The starting design is a 69-residue minibinder with an opening loop and three helices. How it sits on its target, arsenate reductase, is uncertain, because the modelling finds no reliable placement for it.

Starting design: GLNVDFDDFKDREDAIDDMVEYFYEEGQRRGINYSYEEIEREIKNYMRRVRRFSGNEIFEYMYDRFFNQ

Target: MEIWINPACSKCRSAVSLLDAEGADYTVRRYLEDVPSPEEIRAVLDRLGLEPWDITRTQEAVAKELGLKEWPRDAGSRERWITALSEHPKLIQRPIITAEDGTAVVARSEEAVRDALGRGA

Folding the sequences together gives this model.
Amino acid sequence: MEIWINPACSKCRSAVSLLDAEGADYTVRRYLEDVPSPEEIRAVLDRLGLEPWDITRTQEAVAKELGLKEWPRDAGSRERWITALSEHPKLIQRPIITAEDGTAVVARSEEAVRDALGRGA
Amino acid sequence: GLNVDFDDFKDREDAIDDMVEYFYEEGQRRGINYSYEEIEREIKNYMRRVRRFSGNEIFEYMYDRFFNQ
């Protein structure tokens, strides 16, 4: 089990606290310091079953600078979005947990964290 | 200062987290050792005392509290 975190994010701190309380064995990725490559972002999107615009924090100043809300959200633009997430990791929604079964979840609630813990049992 | 419209965030929790990040980083630049938890606590304590708020009003109050006292 791996969790992508930003320690400034309350959802990230809550998720880690719950994983610790449950005695989970997990690794931490501080994705703003250890920035994911486009290949890693593609892999995590496949595990999430989501598209890059589904995990983009469009409220970020850099999202406005790039004009992200004007970008098309289609197959032809997918790689452009993935490149933007890798170049500007503040855009990535967090936390993301990759569960034991190899699927992933955006774990922004206690329910989502517990769901991730239950996968691969 | 920072010219950020915190009322543009999708939800209140995202706005709080981004304020926490800003105040932590600004504190570090000023040599003030606020933890993430301290900053979040102060913001949430203020929010409990007010019945109605905008993200920009919270930000301005907290900025003065952290840096102009």
């Amino acid at each position: 089990m791996e969790i992508w975190i930003n320690p400034a994010c309350s959802k990230c701190r809550s998720a880690v606290s719950l994983l610790d309380a449950e005695g989970a064995d997990y690794t931490v990725r501080r994705y703003l310091e250890d920035v994911p490559s486009p290949e890693e972002i593609r892999a995590v999107l496949d595990r999430l079953g989501l598209e890059p615009w589904d995990i983009t924090r469009t409220q970020e100043a850099v999202a406005k600078e790039l004009g992200l809300k004007e970008w098309p959200r289609d197959a032809g633009s997918r790689e452009r979005w993935i490149t933007a997430l890798s170049e500007h990791p503040k855009l990535i929604q967090r936390p993301i947990i990759t569960a034991e079964d190899g699927t992933a979840v955006v774990a922004r609630s206690e329910e989502a964290v517990r769901d991730a813990l239950g996968r691969g049992a | 200062g920072l010219n950020v419209d915190f009322d543009d965030f999708k939800d209140r929790e995202d706005a709080i987290d981004d304020m926490v990040e800003y105040f932590y980083e600004e504190g570090q630049r000023r040599g003030i050792n606020y933890s993430y938890e301290e900053i979040e606590r102060e913001i949430k304590n203020y929010m409990r005392r007010v019945r109605r708020f905008s993200g920009n009003e919270i930000f301005e109050y907290m900025y003065d509290r952290f840096f102009n006292q």

Every structure and binding effect described here is computed rather than measured. Each mutant is made from, and compared with, the working design, meaning the best one so far.

Problem: What happens when the binder's loop residue Phe9, which has no assignable contacts, changes to Gln?

Solution: The substitution is predicted to be tolerated, but is not kept. Placement stays uncertain with either an aromatic or a polar side chain.

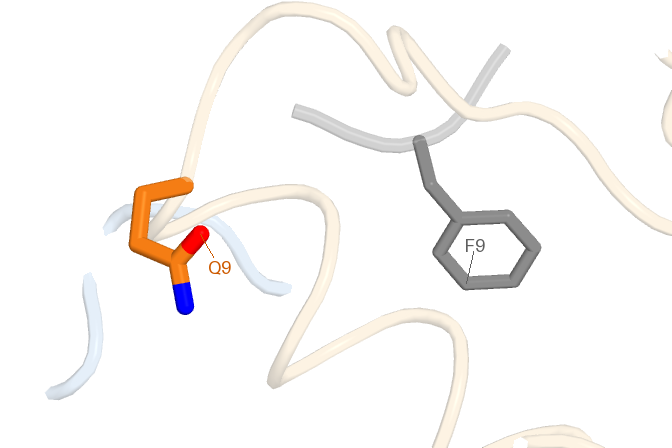
Phe9 to Gln, with the old binder laid onto the new pose, the old side chain gray and the new orange; target residues, blue in close-ups, are too distant to appear. Dashes in these pictures mark polar contacts in a single prediction; the text goes by what most predictions agree on, which may be fewer bonds.

Problem: How does the binder fare with Asp17 to Tyr in helix 1 and Glu37 to Asp in helix 2? Neither original has a known partner.

Solution: This mutant ranks lower. It still lacks a dependable placement, so contacts cannot explain why.

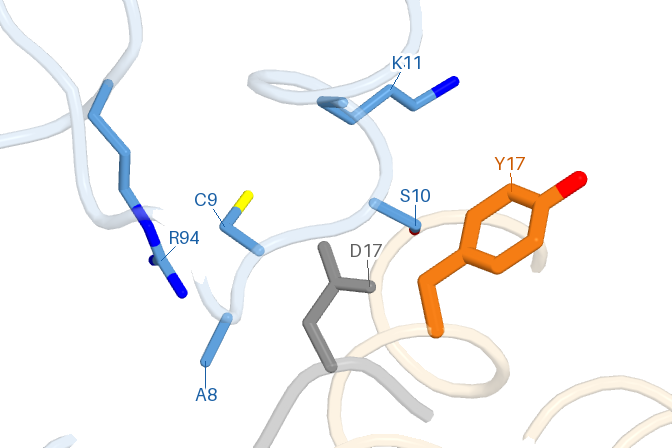
Asp17 to Tyr, with target residues Ala8, Cys9, Ser10, Lys11 and Arg94.

Problem: What about neutralizing two binder acids whose contacts are unknown, through Glu25 to Gln in helix 1 and Glu37 to Ala in helix 2?

Solution: The predicted effect is negative, with no trustworthy interface to suggest a cause.

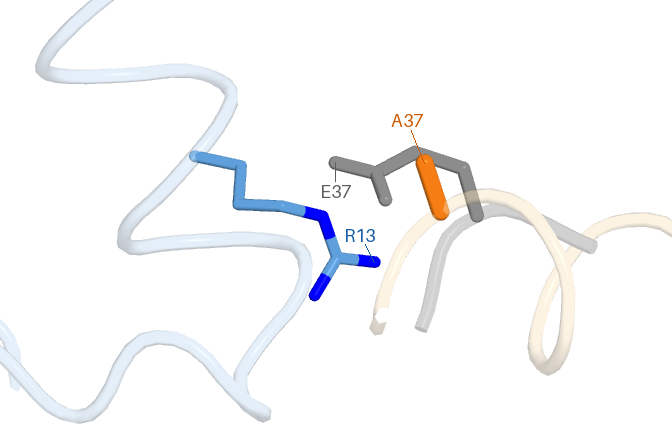
Glu37 to Ala, with the target's Arg13.

Problem: With their surroundings unresolved, what comes of changing the binder's Asp8 to Ile in the loop and Glu21 to Lys in helix 1?

Solution: Computed binding goes down. The binder remains unplaced, and the two effects cannot be separated.

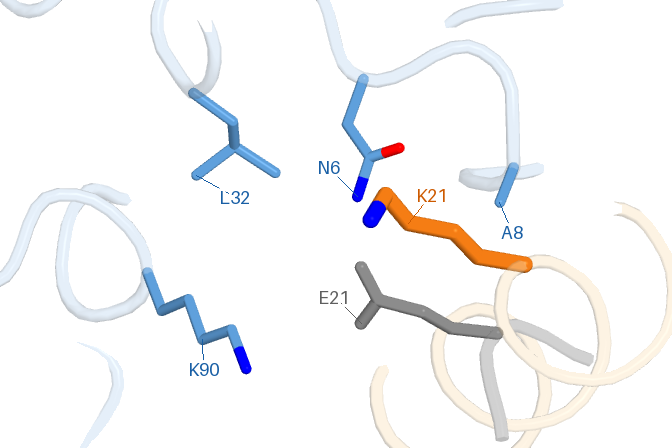
Glu21 to Lys, with target residues Asn6, Ala8, Leu32 and Lys90.

Problem: What if the binder's helix 1 takes Asp17 to Pro and Glu25 to Met, at positions with no defined contacts yet?

Solution: The mutant is predicted to bind more weakly, again without a settled position. Proline lacks the backbone hydrogen-bond donor a helix uses and may distort it, although losing two acids could also matter.

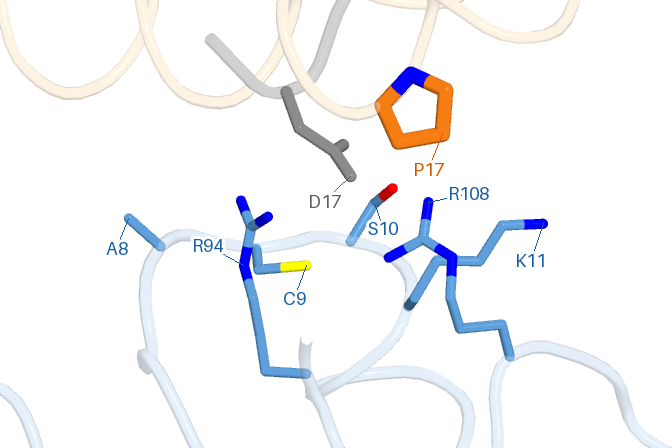
Asp17 to Pro, with target residues Ala8, Cys9, Ser10, Lys11, Arg94 and Arg108.

Problem: The binder's Asp14, in helix 1, also has no established partner. What does Asp14 to Ser do?

Solution: It is predicted to be damaging. The lost charge may matter, but there is no reliable pose to show how. The starting design remains the working design.

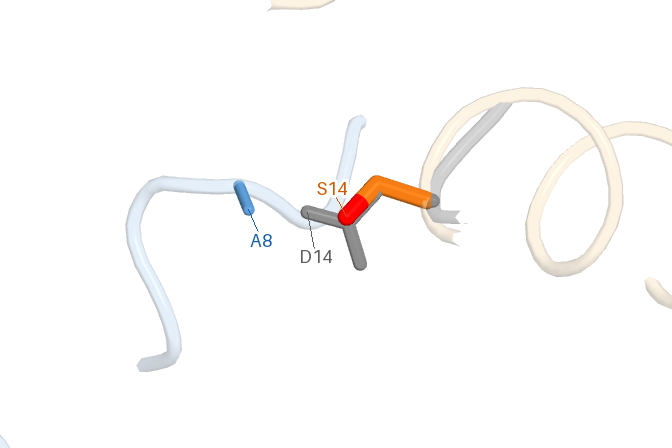
Asp14 to Ser, with the old binder laid onto the new pose near the target's Ala8.

Problem: What follows from Asp18 to Thr in the binder's helix 1 and Arg41 to Ala in helix 2? Neither old side chain has contacts that can be trusted.

Solution: Computed binding goes up sharply, and this mutant becomes the working design. The binder now has a well-defined placement, with helix 1 against the target. Thr18 hydrogen-bonds to the target's Arg57, while Ala41 makes no consistent contact.

Threonine may offer a polar partner without putting negative charge near the target's Glu60, and removing an arginine may ease the approach to a surface rich in lysine and arginine. Since the substitutions come together, neither can take the credit alone.

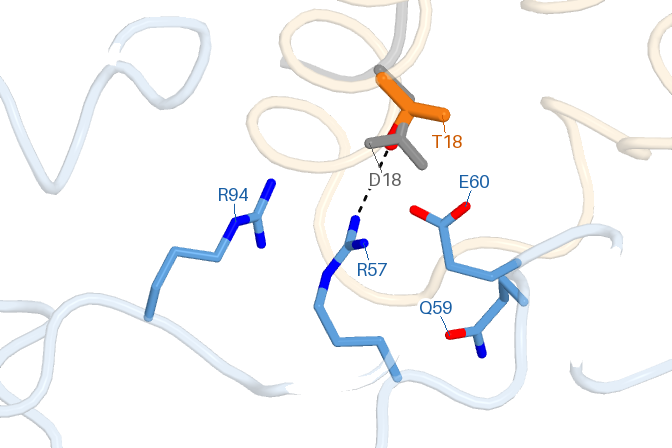
Asp18 to Thr, with target residues Arg57, Gln59, Glu60 and Arg94.

Problem: In helix 1, the binder's Glu13 forms a salt bridge, a pairing of opposite charges, with the target's Lys11. What does shortening it, Glu13 to Asp, do?

Solution: The substitution is predicted to be advantageous and joins the working design. Asp13 keeps the salt bridge and also rests against Lys11. One methylene shorter, it probably fits more snugly and has less flexibility to lose on binding.

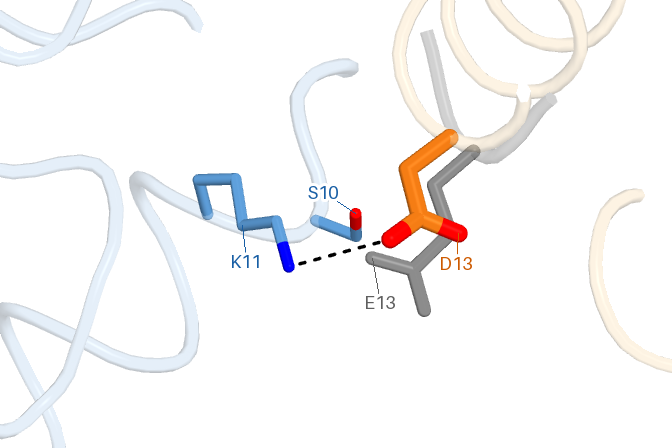
Glu13 to Asp, with target residues Ser10 and Lys11.

Problem: The binder's loop residue Asp5 only grazes the target's Lys64, while Glu40 in helix 2 forms a salt bridge with the target's Arg13. How do Asp5 to Tyr and Glu40 to Gln fare?

Solution: The mutant ranks far lower. Tyr5 lies against the target's Ala61 and Lys64, and Gln40 holds Arg13 by a hydrogen bond alone. The binder's Asp8 gains a salt bridge to Lys64, but its Val4 loses contact with Ala61. The added contacts apparently do not repay the lost charge pair, the rearranged loop, or both.

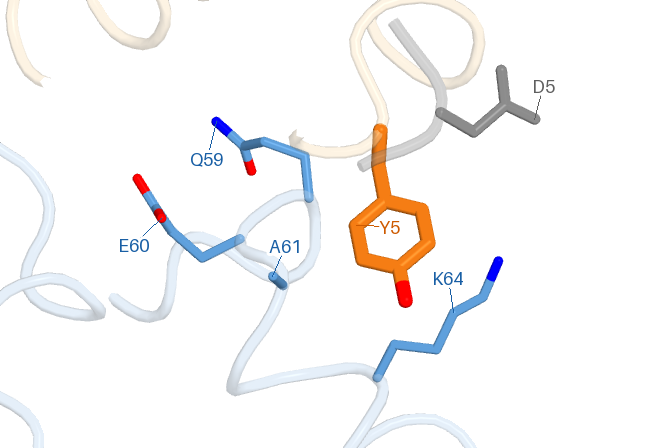
Asp5 to Tyr, with target residues Gln59, Glu60, Ala61 and Lys64.

Problem: The binder's Asp17 sits against the target's Cys9 and Ser10, hydrogen-bonding to both the backbone and side chain of Ser10. A turn along helix 1, Glu21 hydrogen-bonds to the target's Asn6 and touches Ala8 and Lys90, close to the similarly charged Glu60. What happens with Asp17 to Ile and Glu21 to Met?

Solution: The predicted effect is strongly negative, and the binder's placement becomes uncertain again. These hydrophobic side chains cannot reproduce the acids' hydrogen bonds, which likely help position helix 1.

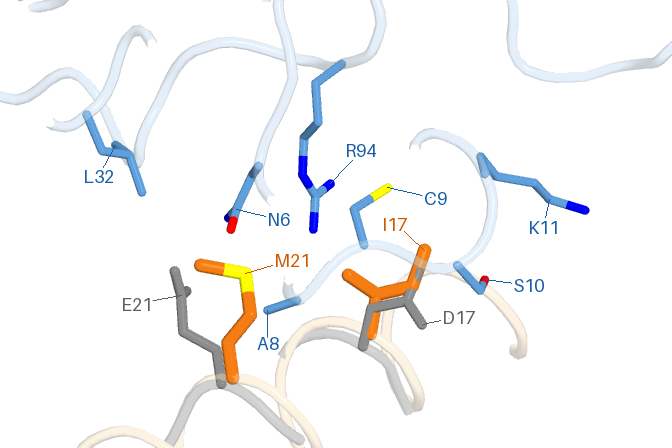
Asp17 to Ile and Glu21 to Met, with the mutant laid onto the earlier design's pose beside target residues including Asn6, Ala8, Cys9 and Ser10.

Problem: The binder's Glu21 reaches the target's Asn6, Ala8 and Lys90, and its Glu25 forms a salt bridge with that same lysine. What comes of Glu21 to Asp with Glu25 to Arg?

Solution: This mutant is predicted to bind much more weakly. Asp21 retains only the Ala8 contact, and Arg25 puts a positive charge near Lys90. Aspartate seems too short here, and attraction at position 25 has probably become repulsion. Either could account for the loss.

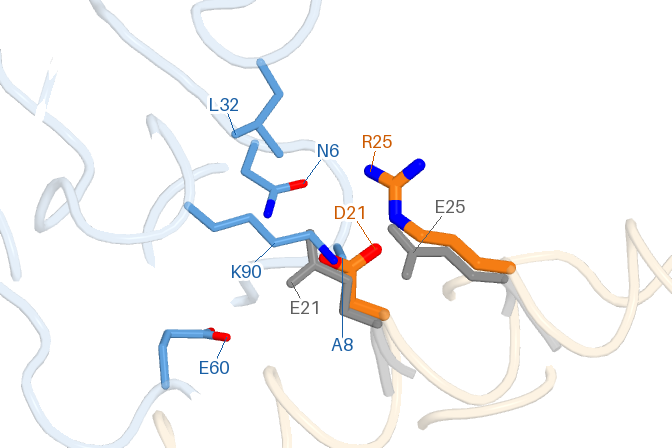
Glu21 to Asp and Glu25 to Arg, with target residues Asn6, Ala8, Leu32, Glu60 and Lys90.

Problem: Ile58, in the binder's helix 3, has no lasting contact with the target. What does Ile58 to Thr do?

Solution: Computed binding is essentially unchanged, and the working design keeps isoleucine. Thr58 also stays off the target, which presumably explains the indifference.

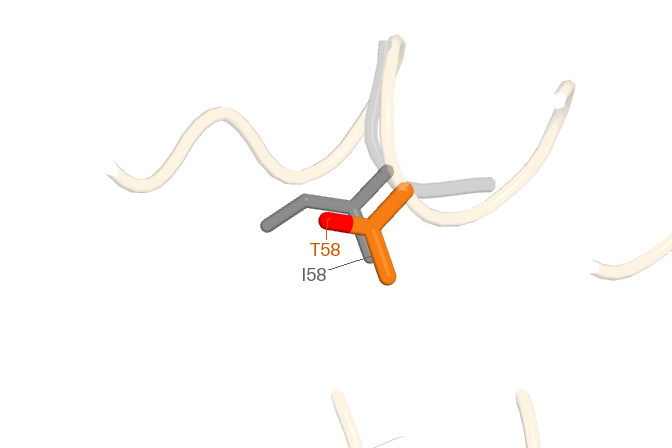
Ile58 to Thr, with no target residue near enough to appear.

Problem: The binder's loop residue Leu2 brushes the target's Ala61, and Lys44 in helix 2 has no regular partner. What about Leu2 to Pro with Lys44 to Arg?

Solution: The mutant is predicted to bind more tightly, and both substitutions enter the working design. Pro2 still just brushes Ala61, while Arg44 lightly touches the target's Ser10. Such faint contacts do not explain the gain. Proline might stiffen the loop, but neither substitution is tested alone.

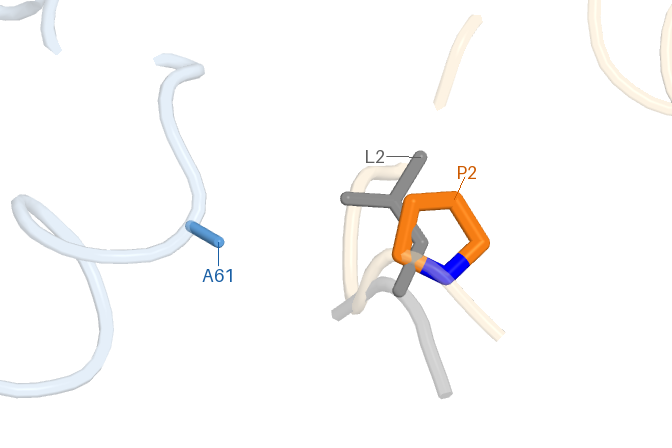
Leu2 to Pro, with the target's Ala61.

Problem: In the working design, the binder's loop residue Phe9 leans on the target's Gln59. How does Phe9 to Glu turn out?

Solution: It is predicted to be highly damaging. Glu9 finds no stable partner, and the binder loses both Val4's contact with the target's Ala61 and Asp8's salt bridge to Lys69. New links from the binder's Asn3, Asp14 and Glu37 to the target's Lys64, Gln59 and Arg13, respectively, do not compensate.

The aromatic ring may brace the docked loop. Glutamine is tolerated here in the starting design, but that design may have no settled interface to disturb.

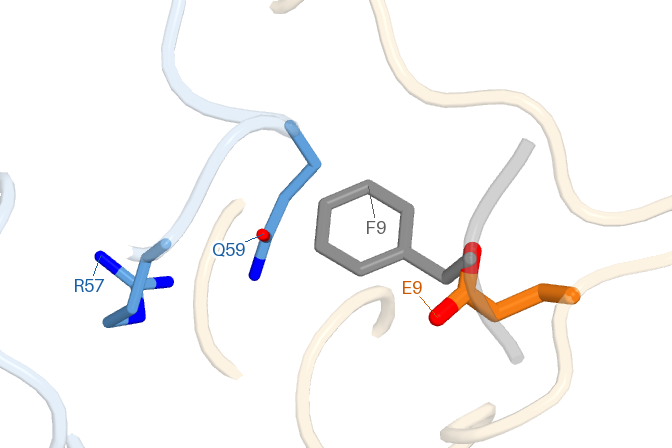
Phe9 to Glu, with target residues Arg57 and Gln59.

Problem: From helix 1, the binder's Asp14 forms salt bridges with the target's Arg57 and Arg94. What is the effect of Asp14 to Lys?

Solution: Computed binding goes down steeply, and the binder can no longer be placed reliably. Lysine would bring a positive charge to both arginines, probably repelling them. The earlier predicted loss with serine also fits a need for an acid here.

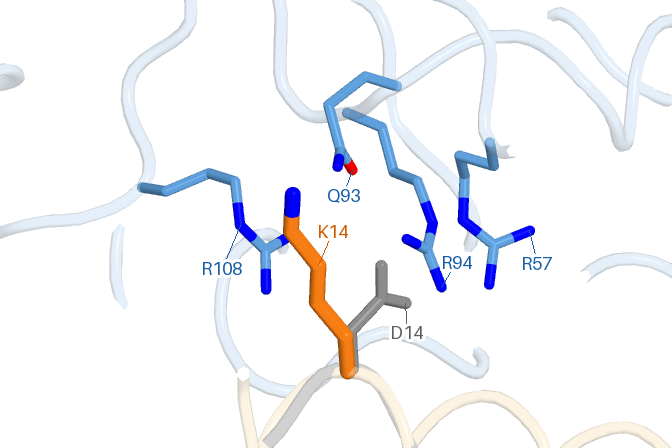
Asp14 to Lys, with the mutant laid onto the earlier design's pose beside target residues Arg57, Gln93, Arg94 and Arg108.

Problem: The binder's loop residue Asp8 makes a backbone hydrogen bond to the target's Gln59 and a salt bridge with Lys69, while Asp13 in helix 1 pairs closely with the target's Lys11. What do Asp8 to Glu and Asp13 to Asn do together?

Solution: The mutant ranks much lower. Glu8 pairs with the target's Lys64 and Lys69 but loses the Gln59 bond, and neutral Asn13 leaves Lys11, merely skimming Ser10. The binder's Asp11 and Asp14 gain salt bridges to the target's Lys11 and Arg108, respectively. The original geometry seems to matter more than extra charge pairs, though either substitution could be responsible.

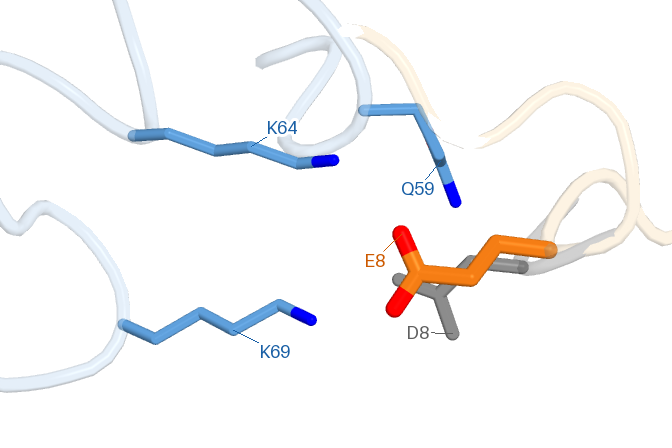
Asp8 to Glu, with target residues Gln59, Lys64 and Lys69.

Problem: The binder's loop residue Val4 nestles against the target's Ala61. What happens with Val4 to Leu?

Solution: The predicted effect is negative, so valine stays. Leu4 touches the target's Glu60 as well as Ala61, but the binder's Asp8 loses its salt bridge to Lys69. The larger side chain may nudge the loop out of position.

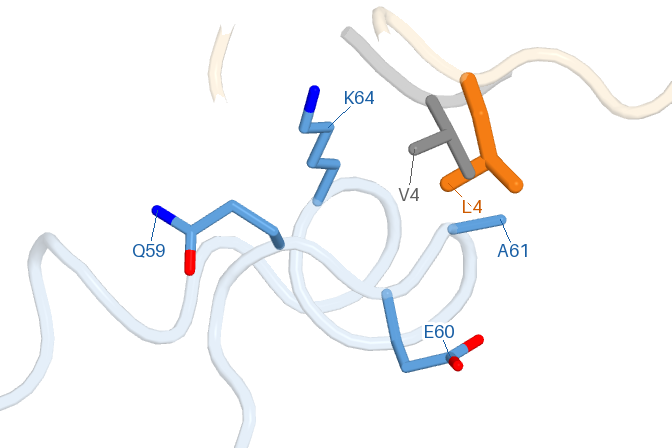
Val4 to Leu, with target residues Gln59, Glu60, Ala61 and Lys64.

The best design overall carries Leu2 to Pro, Glu13 to Asp, Asp18 to Thr, Arg41 to Ala and Lys44 to Arg. It ranks far higher than the start and has a confidently predicted interface.

Final design: GPNVDFDDFKDRDDAIDTMVEYFYEEGQRRGINYSYEEIEAEIRNYMRRVRRFSGNEIFEYMYDRFFNQ

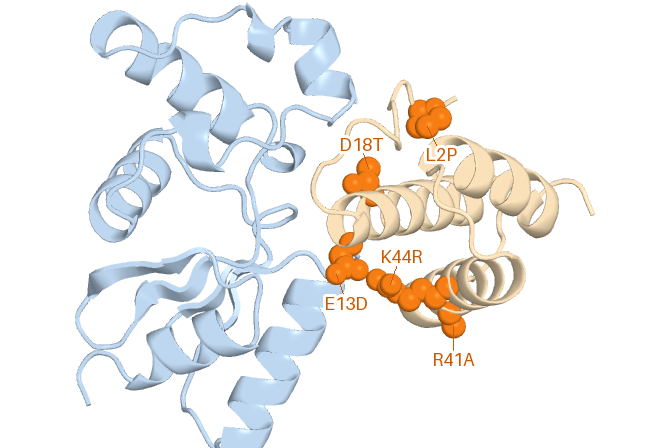
The whole final complex, with the target pale blue, the binder pale orange and the side chains that differ from the start as orange spheres.

Against this target, the predictions favor an acidic helix 1 whose side chains have the reach to meet particular partners. That means aspartate at binder position 13 for the target's Lys11, at 14 for Arg57 and Arg94, and at 17 for Ser10. Threonine at 18 bonds to Arg57, and longer glutamates at 21 and 25 reach Asn6 and Lys90. From helix 2, Tyr36 covers the target's Pro7 and Ala8, and Glu40 pairs with Arg13. The evidence for positions 17, 18, 21, 25 and 40 comes from paired substitutions, and Tyr36 is never varied.

In the binder's loop, the predictions favor compact Val4 against the target's Ala61, aromatic Phe9 against Gln59, and Asp8 linking Gln59 and Lys69, with the untested Asp11 meeting Arg108. They argue against placing positive charges opposite the target's lysines and arginines, replacing hydrogen-bonding acids with hydrophobic residues, and adding loop contacts at the expense of those already in place.